# Reshaping a nanobody against a cold shock domain

The starting design is a 118-residue nanobody that sits against loops, strands and a helical patch of a cold shock domain-containing protein from Actinomycetes. All structures and binding outcomes here are computed, not measured.

Target sequence: MVQATVRQWDEDEGWGIIDSEETPGGCWANFSMIEMPGYRFLTAGDSVILEWEAGEQDGFDYVAVRITPSPETSKG

Starting nanobody: QVQLQESGGGLVQPGGSLRLSCIASGRTFDILLMGWFRQVPGKERTFVSGIFWKKGRIYYVNSVKGRFTISRDRAKNTVYLQMNSLKPEDTAVYYCAAFLRSTREMYWGQGTQVTVSS

Predicted starting complex, target first:
Amino acid sequence: MVQATVRQWDEDEGWGIIDSEETPGGCWANFSMIEMPGYRFLTAGDSVILEWEAGEQDGFDYVAVRITPSPETSKG
Amino acid sequence: QVQLQESGGGLVQPGGSLRLSCIASGRTFDILLMGWFRQVPGKERTFVSGIFWKKGRIYYVNSVKGRFTISRDRAKNTVYLQMNSLKPEDTAVYYCAAFLRSTREMYWGQGTQVTVSS
């Protein structure tokens, strides 16, 4: 698991890219991988805890397994 | 808000098939995503399959890929789940779900029981 930041999120298709030091080039993710009560969409700039695996998806070398919102970086 | 009504559950032998249907009513213009989750007693609801309503992007949990097919009828605000090659592990209450864009909330049907047993 690694601290990561959401690069971009496509709300209409339910996927996005997450950046971390362990996933150079970016990590592909979809909404079903987000573990949180109620809210399952991300916003660019959000801080998350990322579990990832190596794999090719849409030109990315990493795919998310699980994404958890970071409690210490929640805005508001 | 949106109301969801599932149908199509039942008892089937391993290797059998069922087709679930879910009709949405109410604020259906606001639907971002419709799909299916399932729940085994004592466990959280888990994602099965979903379709993003505008462009039709489809997702499946890995354990059902190749066996389940989600589809939709946009004119009727209806989503379907064709479940083939059913296994005892698929036994659960299946819930239709809709995610509304403006509220950012998931709305749920009452659930339909699917039981796969010999």
């Amino acid at each position: 698991m690694v601290q990561a930041t959401v690069r971009q999120w496509d709300e209409d298709e339910g996927w996005g890219i997450i950046d971390s030091e362990e996933t150079p080039g970016g990590c592909w993710a979809n909404f079903s991988m987000i573990e949180m009560p109620g809210y399952r969409f991300l916003t660019a700039g959000d801080s998350v805890i990322l579990e990832w695996e190596a794999g090719e998806q849409d030109g990315f070398d990493y795919v998310a397994v699980r994404i958890t919102p970071s409690p210490e970086t929640s805005k508001g | 808000q949106v109301q969801l009504q599932e149908s199509g559950g039942g008892l089937v032998q391993p290797g059998g098939s069922l087709r679930l249907s879910c009709i949405a009513s109410g604020r259906t213009f606001d639907i971002l995503l419709m799909g299916w989750f399932r729940q085994v007693p004592g466990k959280e609801r888990t994602f099965v399959s979903g379709i993003f309503w505008k462009k039709g992007r489809i997702y499946y949990v890995n354990s059902v890929k190749g066996r389940f097919t989600i589809s939709r009828d946009r004119a009727k605000n209806t989503v379907y789940l064709q479940m083939n090659s059913l296994k005892p592990e698929d036994t659960a209450v299946y819930y239709c779900a809709a995610f509304l864009r403006s509220t950012r909330e998931m709305y749920w049907g009452q659930g339909t029981q699917v039981t796969v047993s010999s």

Numbering is sequential along each chain, not by an antibody scheme. The nanobody's Leu33 (CDR1), Phe47 (framework), Phe52 and Tyr59 (CDR2) gather around target Phe31, while basic side chains in CDR2 and CDR3 meet the target's acidic Glu11–Asp12–Glu13 loop. Each nanobody mutant is built from and compared with the reference, the best design so far.

## Leu100Glu/Arg101Lys

Problem: In CDR3, Leu100 has no stable contact and Arg101 forms a salt bridge with target Asp12. Is predicted binding preserved, improved or reduced following Leu100Glu/Arg101Lys?

Solution: Preserved, so the reference stays. Lys101 keeps the bridge and Glu100 finds no partner, which probably explains the tolerance.

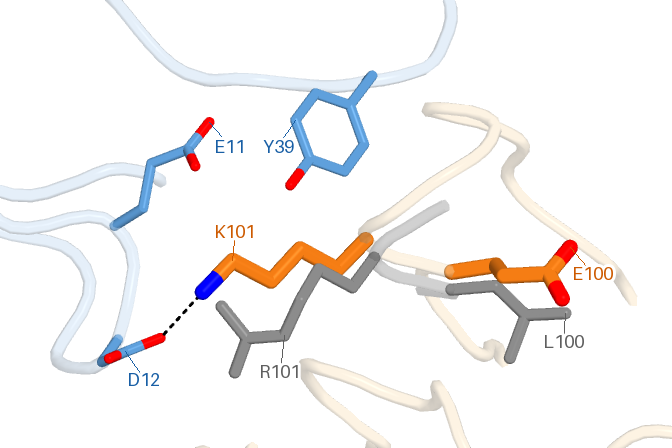
Leu100Glu/Arg101Lys near target Glu11, Asp12 and Tyr39, with old side chains gray, new ones orange and target residues blue. In every panel, a dashed line is a polar contact in that particular model; the text counts only contacts that most of the models share.

## Lys55Arg/Ser102Thr

Problem: CDR2's Lys55 pairs with target Glu13, while CDR3's Ser102 has no regular partner. If Lys55Arg/Ser102Thr were the only difference, would modelled binding remain the same?

Solution: Yes, roughly, and the reference stands. Arg55 keeps the positive charge and bridges target Asp10 as well as Glu13, without evident benefit.

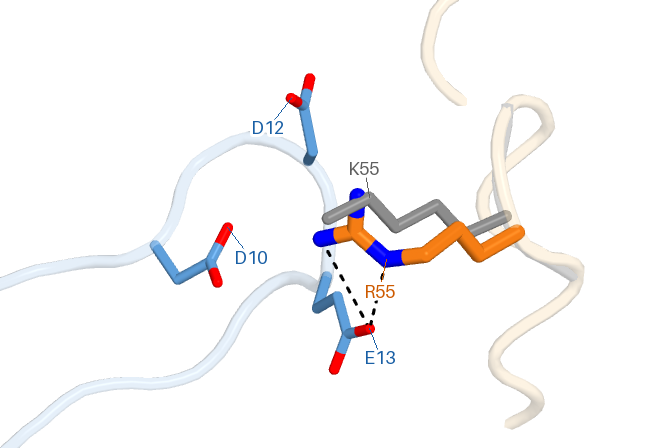
Lys55Arg beside target Asp10, Asp12 and Glu13.

## Arg101Lys/Ser102Arg

Problem: Of these CDR3 neighbours, only Arg101 engages the target, at Asp12. Does Arg101Lys/Ser102Arg gain or lose predicted affinity?

Solution: It gains, becoming the reference. Lys101 holds the bridge, and nanobody Leu32 and Arg104 now reach target Tyr39 and Phe41, respectively. Arg102 makes no lasting contact, but its charge may suit this acidic target.

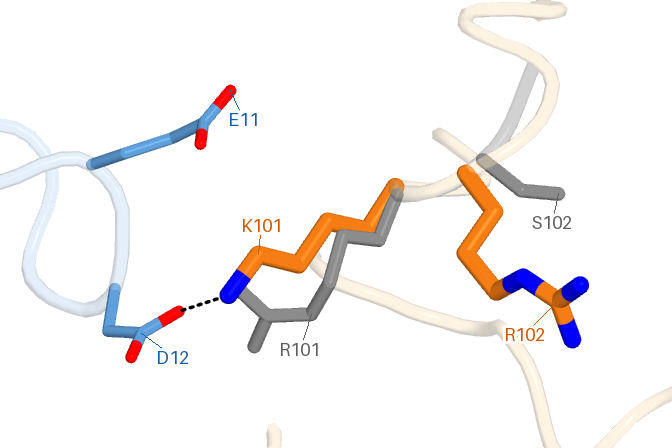
Arg101Lys/Ser102Arg with target Glu11 and Asp12.

## Phe52Gly/Tyr59Asp

Problem: Phe52 covers target Asp12 through Gly14 and Phe31. Tyr59 hydrogen-bonds to the target's Glu13 backbone and lies against Trp28, Asn30 and Phe31. Up, down or flat: where does Phe52Gly/Tyr59Asp send predicted binding?

Solution: Far down, with no reliable placement on the target. Losing both rings probably hollows out the interface, and aspartate brings negative charge toward an acidic loop.

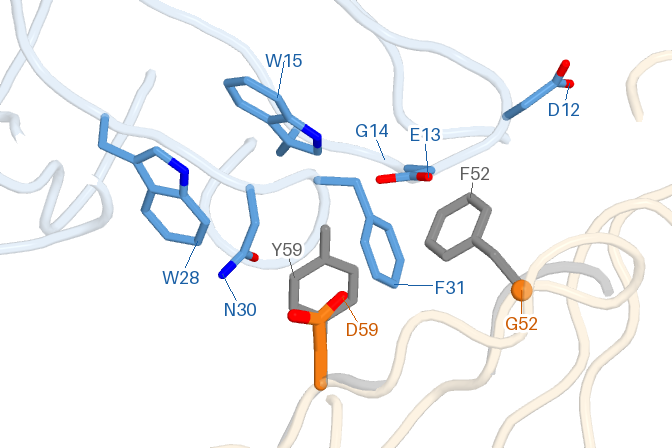
Phe52Gly/Tyr59Asp laid onto the reference pose, near target Glu13, Trp28 and Phe31.

## Leu33Ile/Phe99Leu

Problem: Leu33 touches target Phe31, and CDR3's Phe99 touches target Tyr39. Is Leu33Ile/Phe99Leu tolerated without loss of affinity?

Solution: No, predicted affinity falls sharply. Ile33 still meets Phe31, but Leu99 shifts to target Phe41 and nanobody Leu32 loses Tyr39. Poorer packing around that tyrosine may contribute.

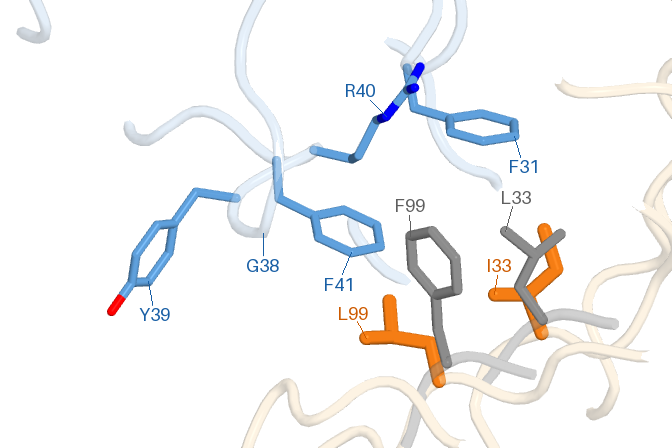
Leu33Ile/Phe99Leu among target Phe31, Tyr39 and Phe41.

## Phe52Asn/Arg57Trp

Problem: Phe52 spans the target's acidic loop and Phe31, while CDR2's Arg57 bridges target Glu13. Claim: Phe52Asn/Arg57Trp binds better than the reference. Agree or disagree?

Solution: Disagree; it is predicted to bind far worse, and its pose is uncertain. Giving up a broad nonpolar contact and a charge pair together is the likely cost.

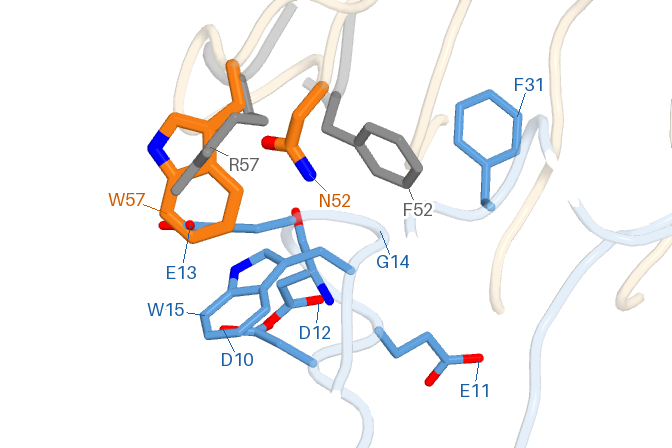
Phe52Asn/Arg57Trp overlaid on the reference pose, by target Asp12, Glu13 and Phe31.

## Leu33Val/Arg57Lys

Problem: Leu33 rests on target Phe31, and Arg57 both lies against and bridges target Glu13. Does Leu33Val/Arg57Lys preserve, improve or reduce computed binding?

Solution: It greatly reduces it. Val33 loses Phe31, and Lys57 touches Glu13 without a salt bridge. Both replacements keep their chemical class but may lack the reach.

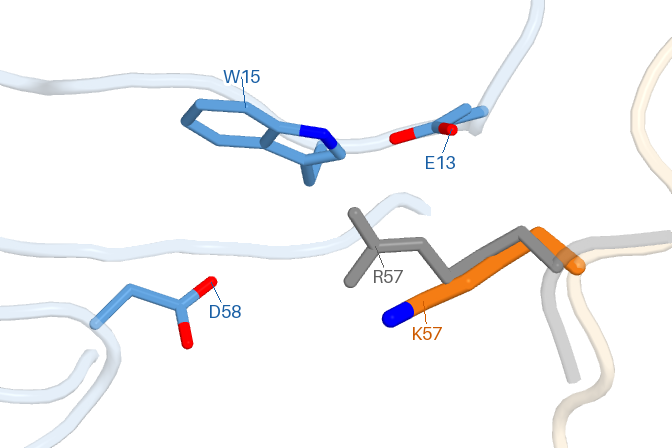
Arg57Lys with target Glu13, Trp15 and Asp58.

## Leu33Trp/Phe52Trp

Problem: Leu33 and Phe52 share target Phe31. With Leu33Trp/Phe52Trp as the only difference, would binding stay the same?

Solution: No, it is expected to drop steeply, and no dependable pose emerges. Two bulky indole rings probably overcrowd the space around Phe31.

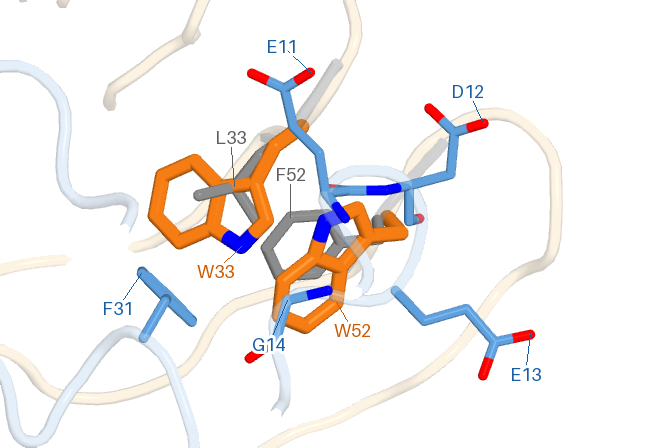
Leu33Trp/Phe52Trp placed on the reference pose, near target Glu13, Gly14 and Phe31.

## Leu33Met/Tyr59Phe

Problem: Leu33 contacts target Phe31, and Tyr59 hydrogen-bonds to the target's Glu13 backbone. Does Leu33Met/Tyr59Phe gain or lose predicted affinity?

Solution: It loses heavily and cannot be placed with confidence. Phenylalanine lacks tyrosine's hydrogen-bonding hydroxyl, and flexible methionine may fit less snugly; either could be responsible.

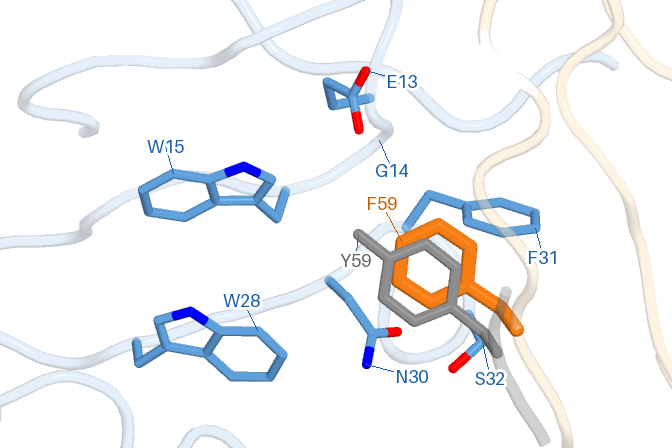
Tyr59Phe beside target Glu13, Trp28, Asn30 and Phe31.

## Leu33Val/Phe99Tyr

Problem: Leu33 and Phe99 lean on target Phe31 and Tyr39, respectively. Is modelled binding up, down or flat with Leu33Val/Phe99Tyr?

Solution: Down. Tyr99 keeps the Tyr39 contact, whereas Val33 falls short of Phe31, making the shorter side chain the likelier cause.

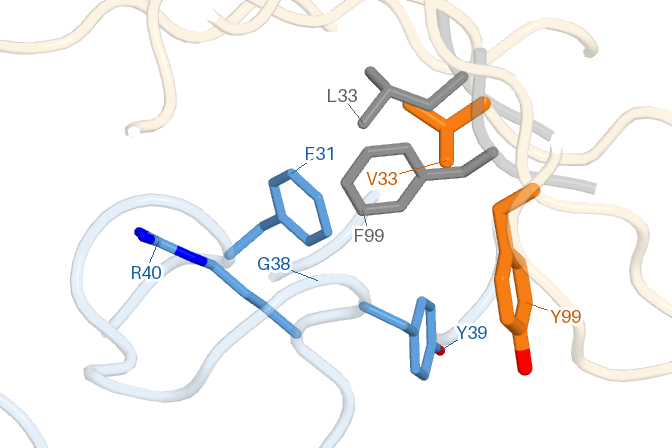
Leu33Val/Phe99Tyr with target Phe31, Tyr39 and Arg40.

## Lys55Gly/Arg102Ser

Problem: Lys55 bridges target Glu13, while Arg102 has no consistent contact. Is Lys55Gly/Arg102Ser tolerated without loss of affinity?

Solution: No, predicted affinity is lost. Neither new residue engages the target, and nanobody Arg57 and Arg104 lose their packing against target Glu13 and Phe41. Removing two positive charges plausibly weakens the attraction.

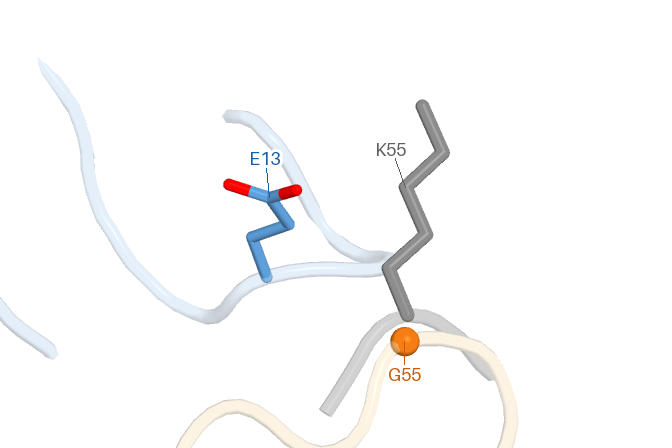
Lys55Gly next to target Glu13.

## Arg57His/Arg104Tyr

Problem: Arg57 pairs with target Glu13, and CDR3's Arg104 lies on target Phe41. Claim: Arg57His/Arg104Tyr is a better binder than the reference. Agree or disagree?

Solution: Disagree; computed binding is far worse, with no trustworthy pose. Short, mostly neutral histidine probably cannot replace the salt bridge, and tyrosine removes another positive charge.

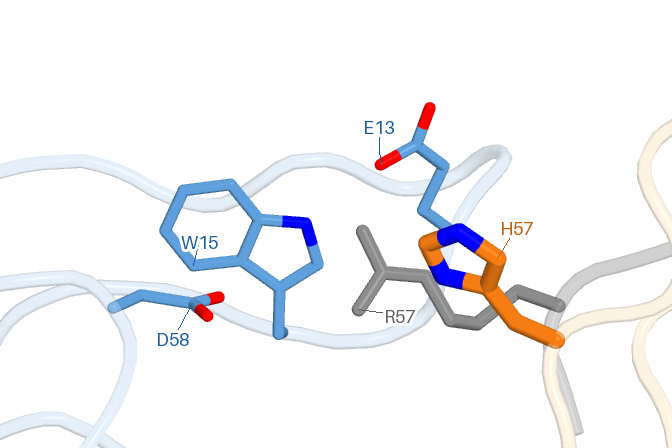
Arg57His near target Glu13, Trp15 and Asp58.

## Glu105Asn/Met106Val

Problem: In CDR3, Glu105 has no settled contact and Met106 touches target Gly38. Is predicted binding preserved, improved or reduced following Glu105Asn/Met106Val?

Solution: Improved, and this mutant becomes the reference. Val106 sits against target Tyr39, which Asn105 just grazes. Nanobody Phe37 gains target Arg40, Phe99 gains Phe31, and Tyr59 adds a hydrogen bond to the Gly14 backbone. Less negative charge and a compact valine may allow closer seating.

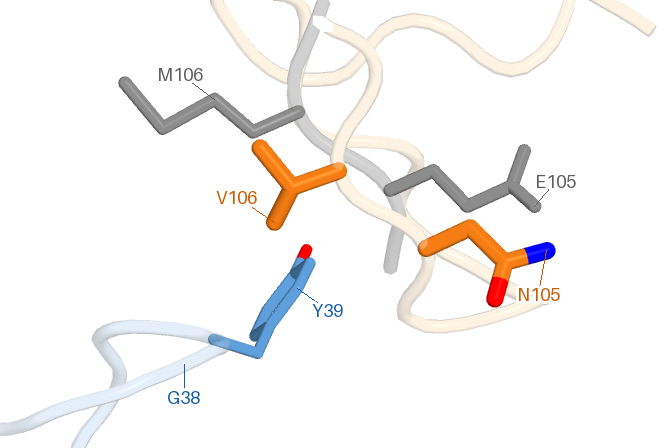
Glu105Asn/Met106Val beside target Gly38 and Tyr39.

## Asn105Glu/Val106Tyr

Problem: Asn105 brushes target Tyr39, and Val106 rests against it. If Asn105Glu/Val106Tyr were the only difference, would binding remain the same?

Solution: No, the predicted decrease is large. Tyr106 touches target Gly38 and Tyr39, but Glu105 is unengaged and nanobody Phe99 loses target Phe31 and Arg40. The restored charge or added bulk may unseat neighbouring residues.

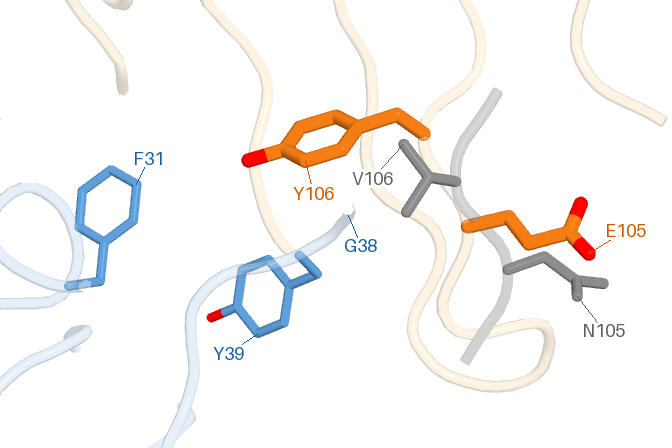
Asn105Glu/Val106Tyr with target Phe31, Gly38 and Tyr39.

## Leu33Ile/Tyr59Asp

Problem: Leu33 and Tyr59 both touch target Phe31, and Tyr59 hydrogen-bonds to the target backbone at Glu13 and Gly14. Up, down or flat: how does Leu33Ile/Tyr59Asp move computed binding?

Solution: Far down, leaving the pose unresolved. Aspartate is probably too short to replace tyrosine and is likely repelled by Glu13, though Ile33 may share the blame.

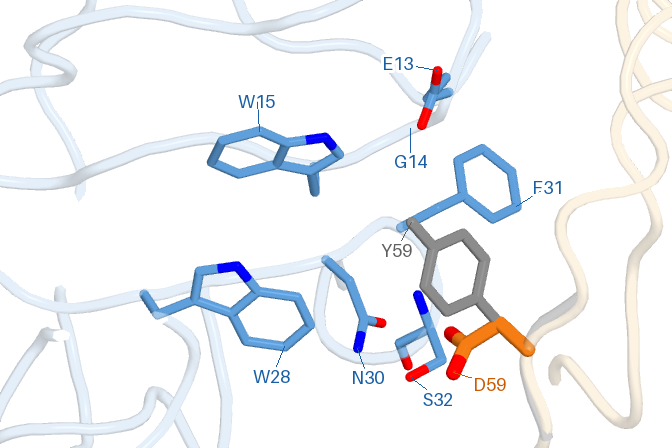
Tyr59Asp laid onto the reference pose, by target Glu13, Gly14 and Phe31.

## Leu32Ile/Phe99Tyr

Problem: CDR1's Leu32 touches target Glu11, while Phe99 meets target Phe31, Tyr39 and Arg40. Is Leu32Ile/Phe99Tyr tolerated without loss of affinity?

Solution: Yes, predicted affinity even improves, making this the reference. Ile32 reaches target Glu11, Asp12 and Tyr39, Tyr99 keeps the ring's partners, and nanobody Arg57 adds a bridge to target Asp58. These gains apparently outweigh losses elsewhere, including the hydrogen bond to target Gly14.

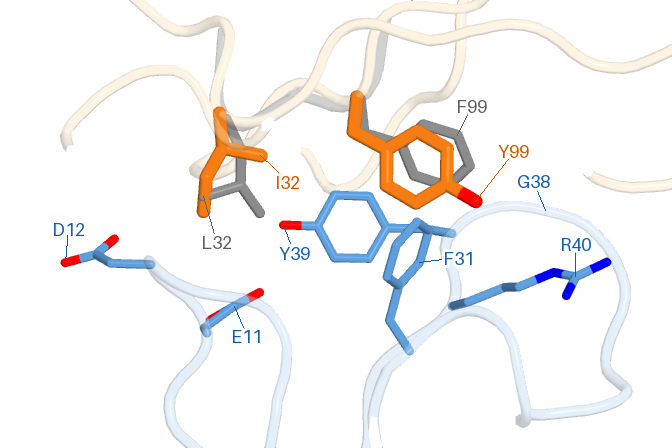
Leu32Ile/Phe99Tyr among target Glu11, Asp12, Phe31, Tyr39 and Arg40.

## Leu33Ile/Lys101Arg

Problem: Leu33 meets target Phe31, while Lys101 lies along target Glu11 and bridges Asp12. Claim: Leu33Ile/Lys101Arg outbinds the reference. Agree or disagree?

Solution: Disagree; modelled binding is far worse. The Phe31 contact and Asp12 bridge survive, but nanobody Ile32 loses target Asp12 and Tyr39, and Tyr99 loses Phe31. Isoleucine's branching near the backbone may disturb its neighbours, although Arg101 could contribute.

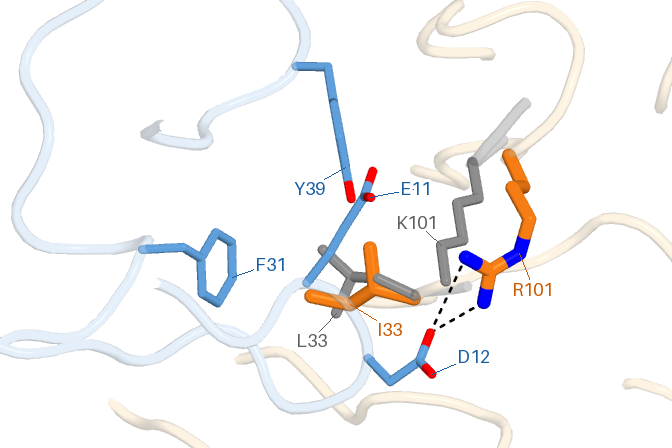
Leu33Ile/Lys101Arg with target Glu11, Asp12, Phe31 and Tyr39.

## Arg104Tyr/Val106Met

Problem: Arg104 bridges target Glu11 and lies against Tyr39 and Phe41; Val106 touches target Gly38 and Tyr39. Does Arg104Tyr/Val106Met gain or lose predicted affinity?

Solution: It loses a great deal. Tyr104 disengages, Met106 keeps only Tyr39, and nanobody Ile32 loses its contacts. Arginine probably suits this spot by serving both an acid and nearby aromatic rings.

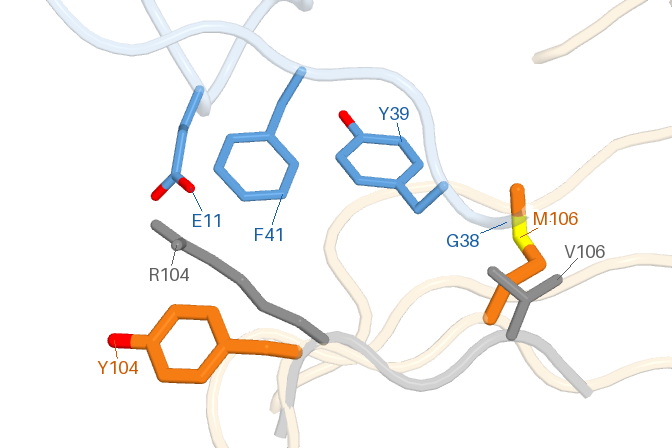
Arg104Tyr/Val106Met near target Glu11, Gly38, Tyr39 and Phe41.

## What this target wants

The best design carries Leu32Ile/Phe99Tyr/Arg101Lys/Ser102Arg/Glu105Asn/Met106Val. It is predicted to bind far better than the start, through a confidently modelled interface.

Final nanobody: QVQLQESGGGLVQPGGSLRLSCIASGRTFDIILMGWFRQVPGKERTFVSGIFWKKGRIYYVNSVKGRFTISRDRAKNTVYLQMNSLKPEDTAVYYCAAYLKRTRNVYWGQGTQVTVSS

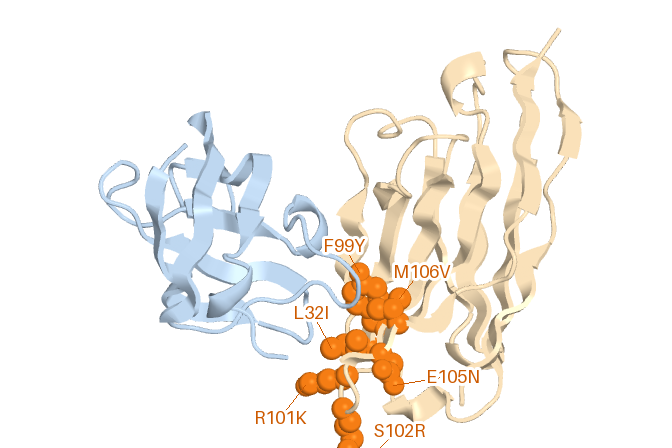
The final complex, with the target pale blue, the nanobody pale orange and side chains that differ from the start as orange spheres.

Because the changes come in pairs, preferences at single positions are inferences. Around target Phe31, the predictions favor a closely fitted cluster of nanobody Leu33, Phe52 and Tyr59, alongside the untested Phe47. Facing the acidic loop, they favor positive side chains at 55 and 101, and arginine at 57 and 104. Near target Tyr39, they favor Ile32, an aromatic ring at 99, and a compact Val106 beside a neutral residue 105.

They argue against resizing or rebranching Leu33, replacing the rings at 52 and 59, placing acids at 59 or 105, and stripping positive charge from the nanobody's contacts with the acidic loop.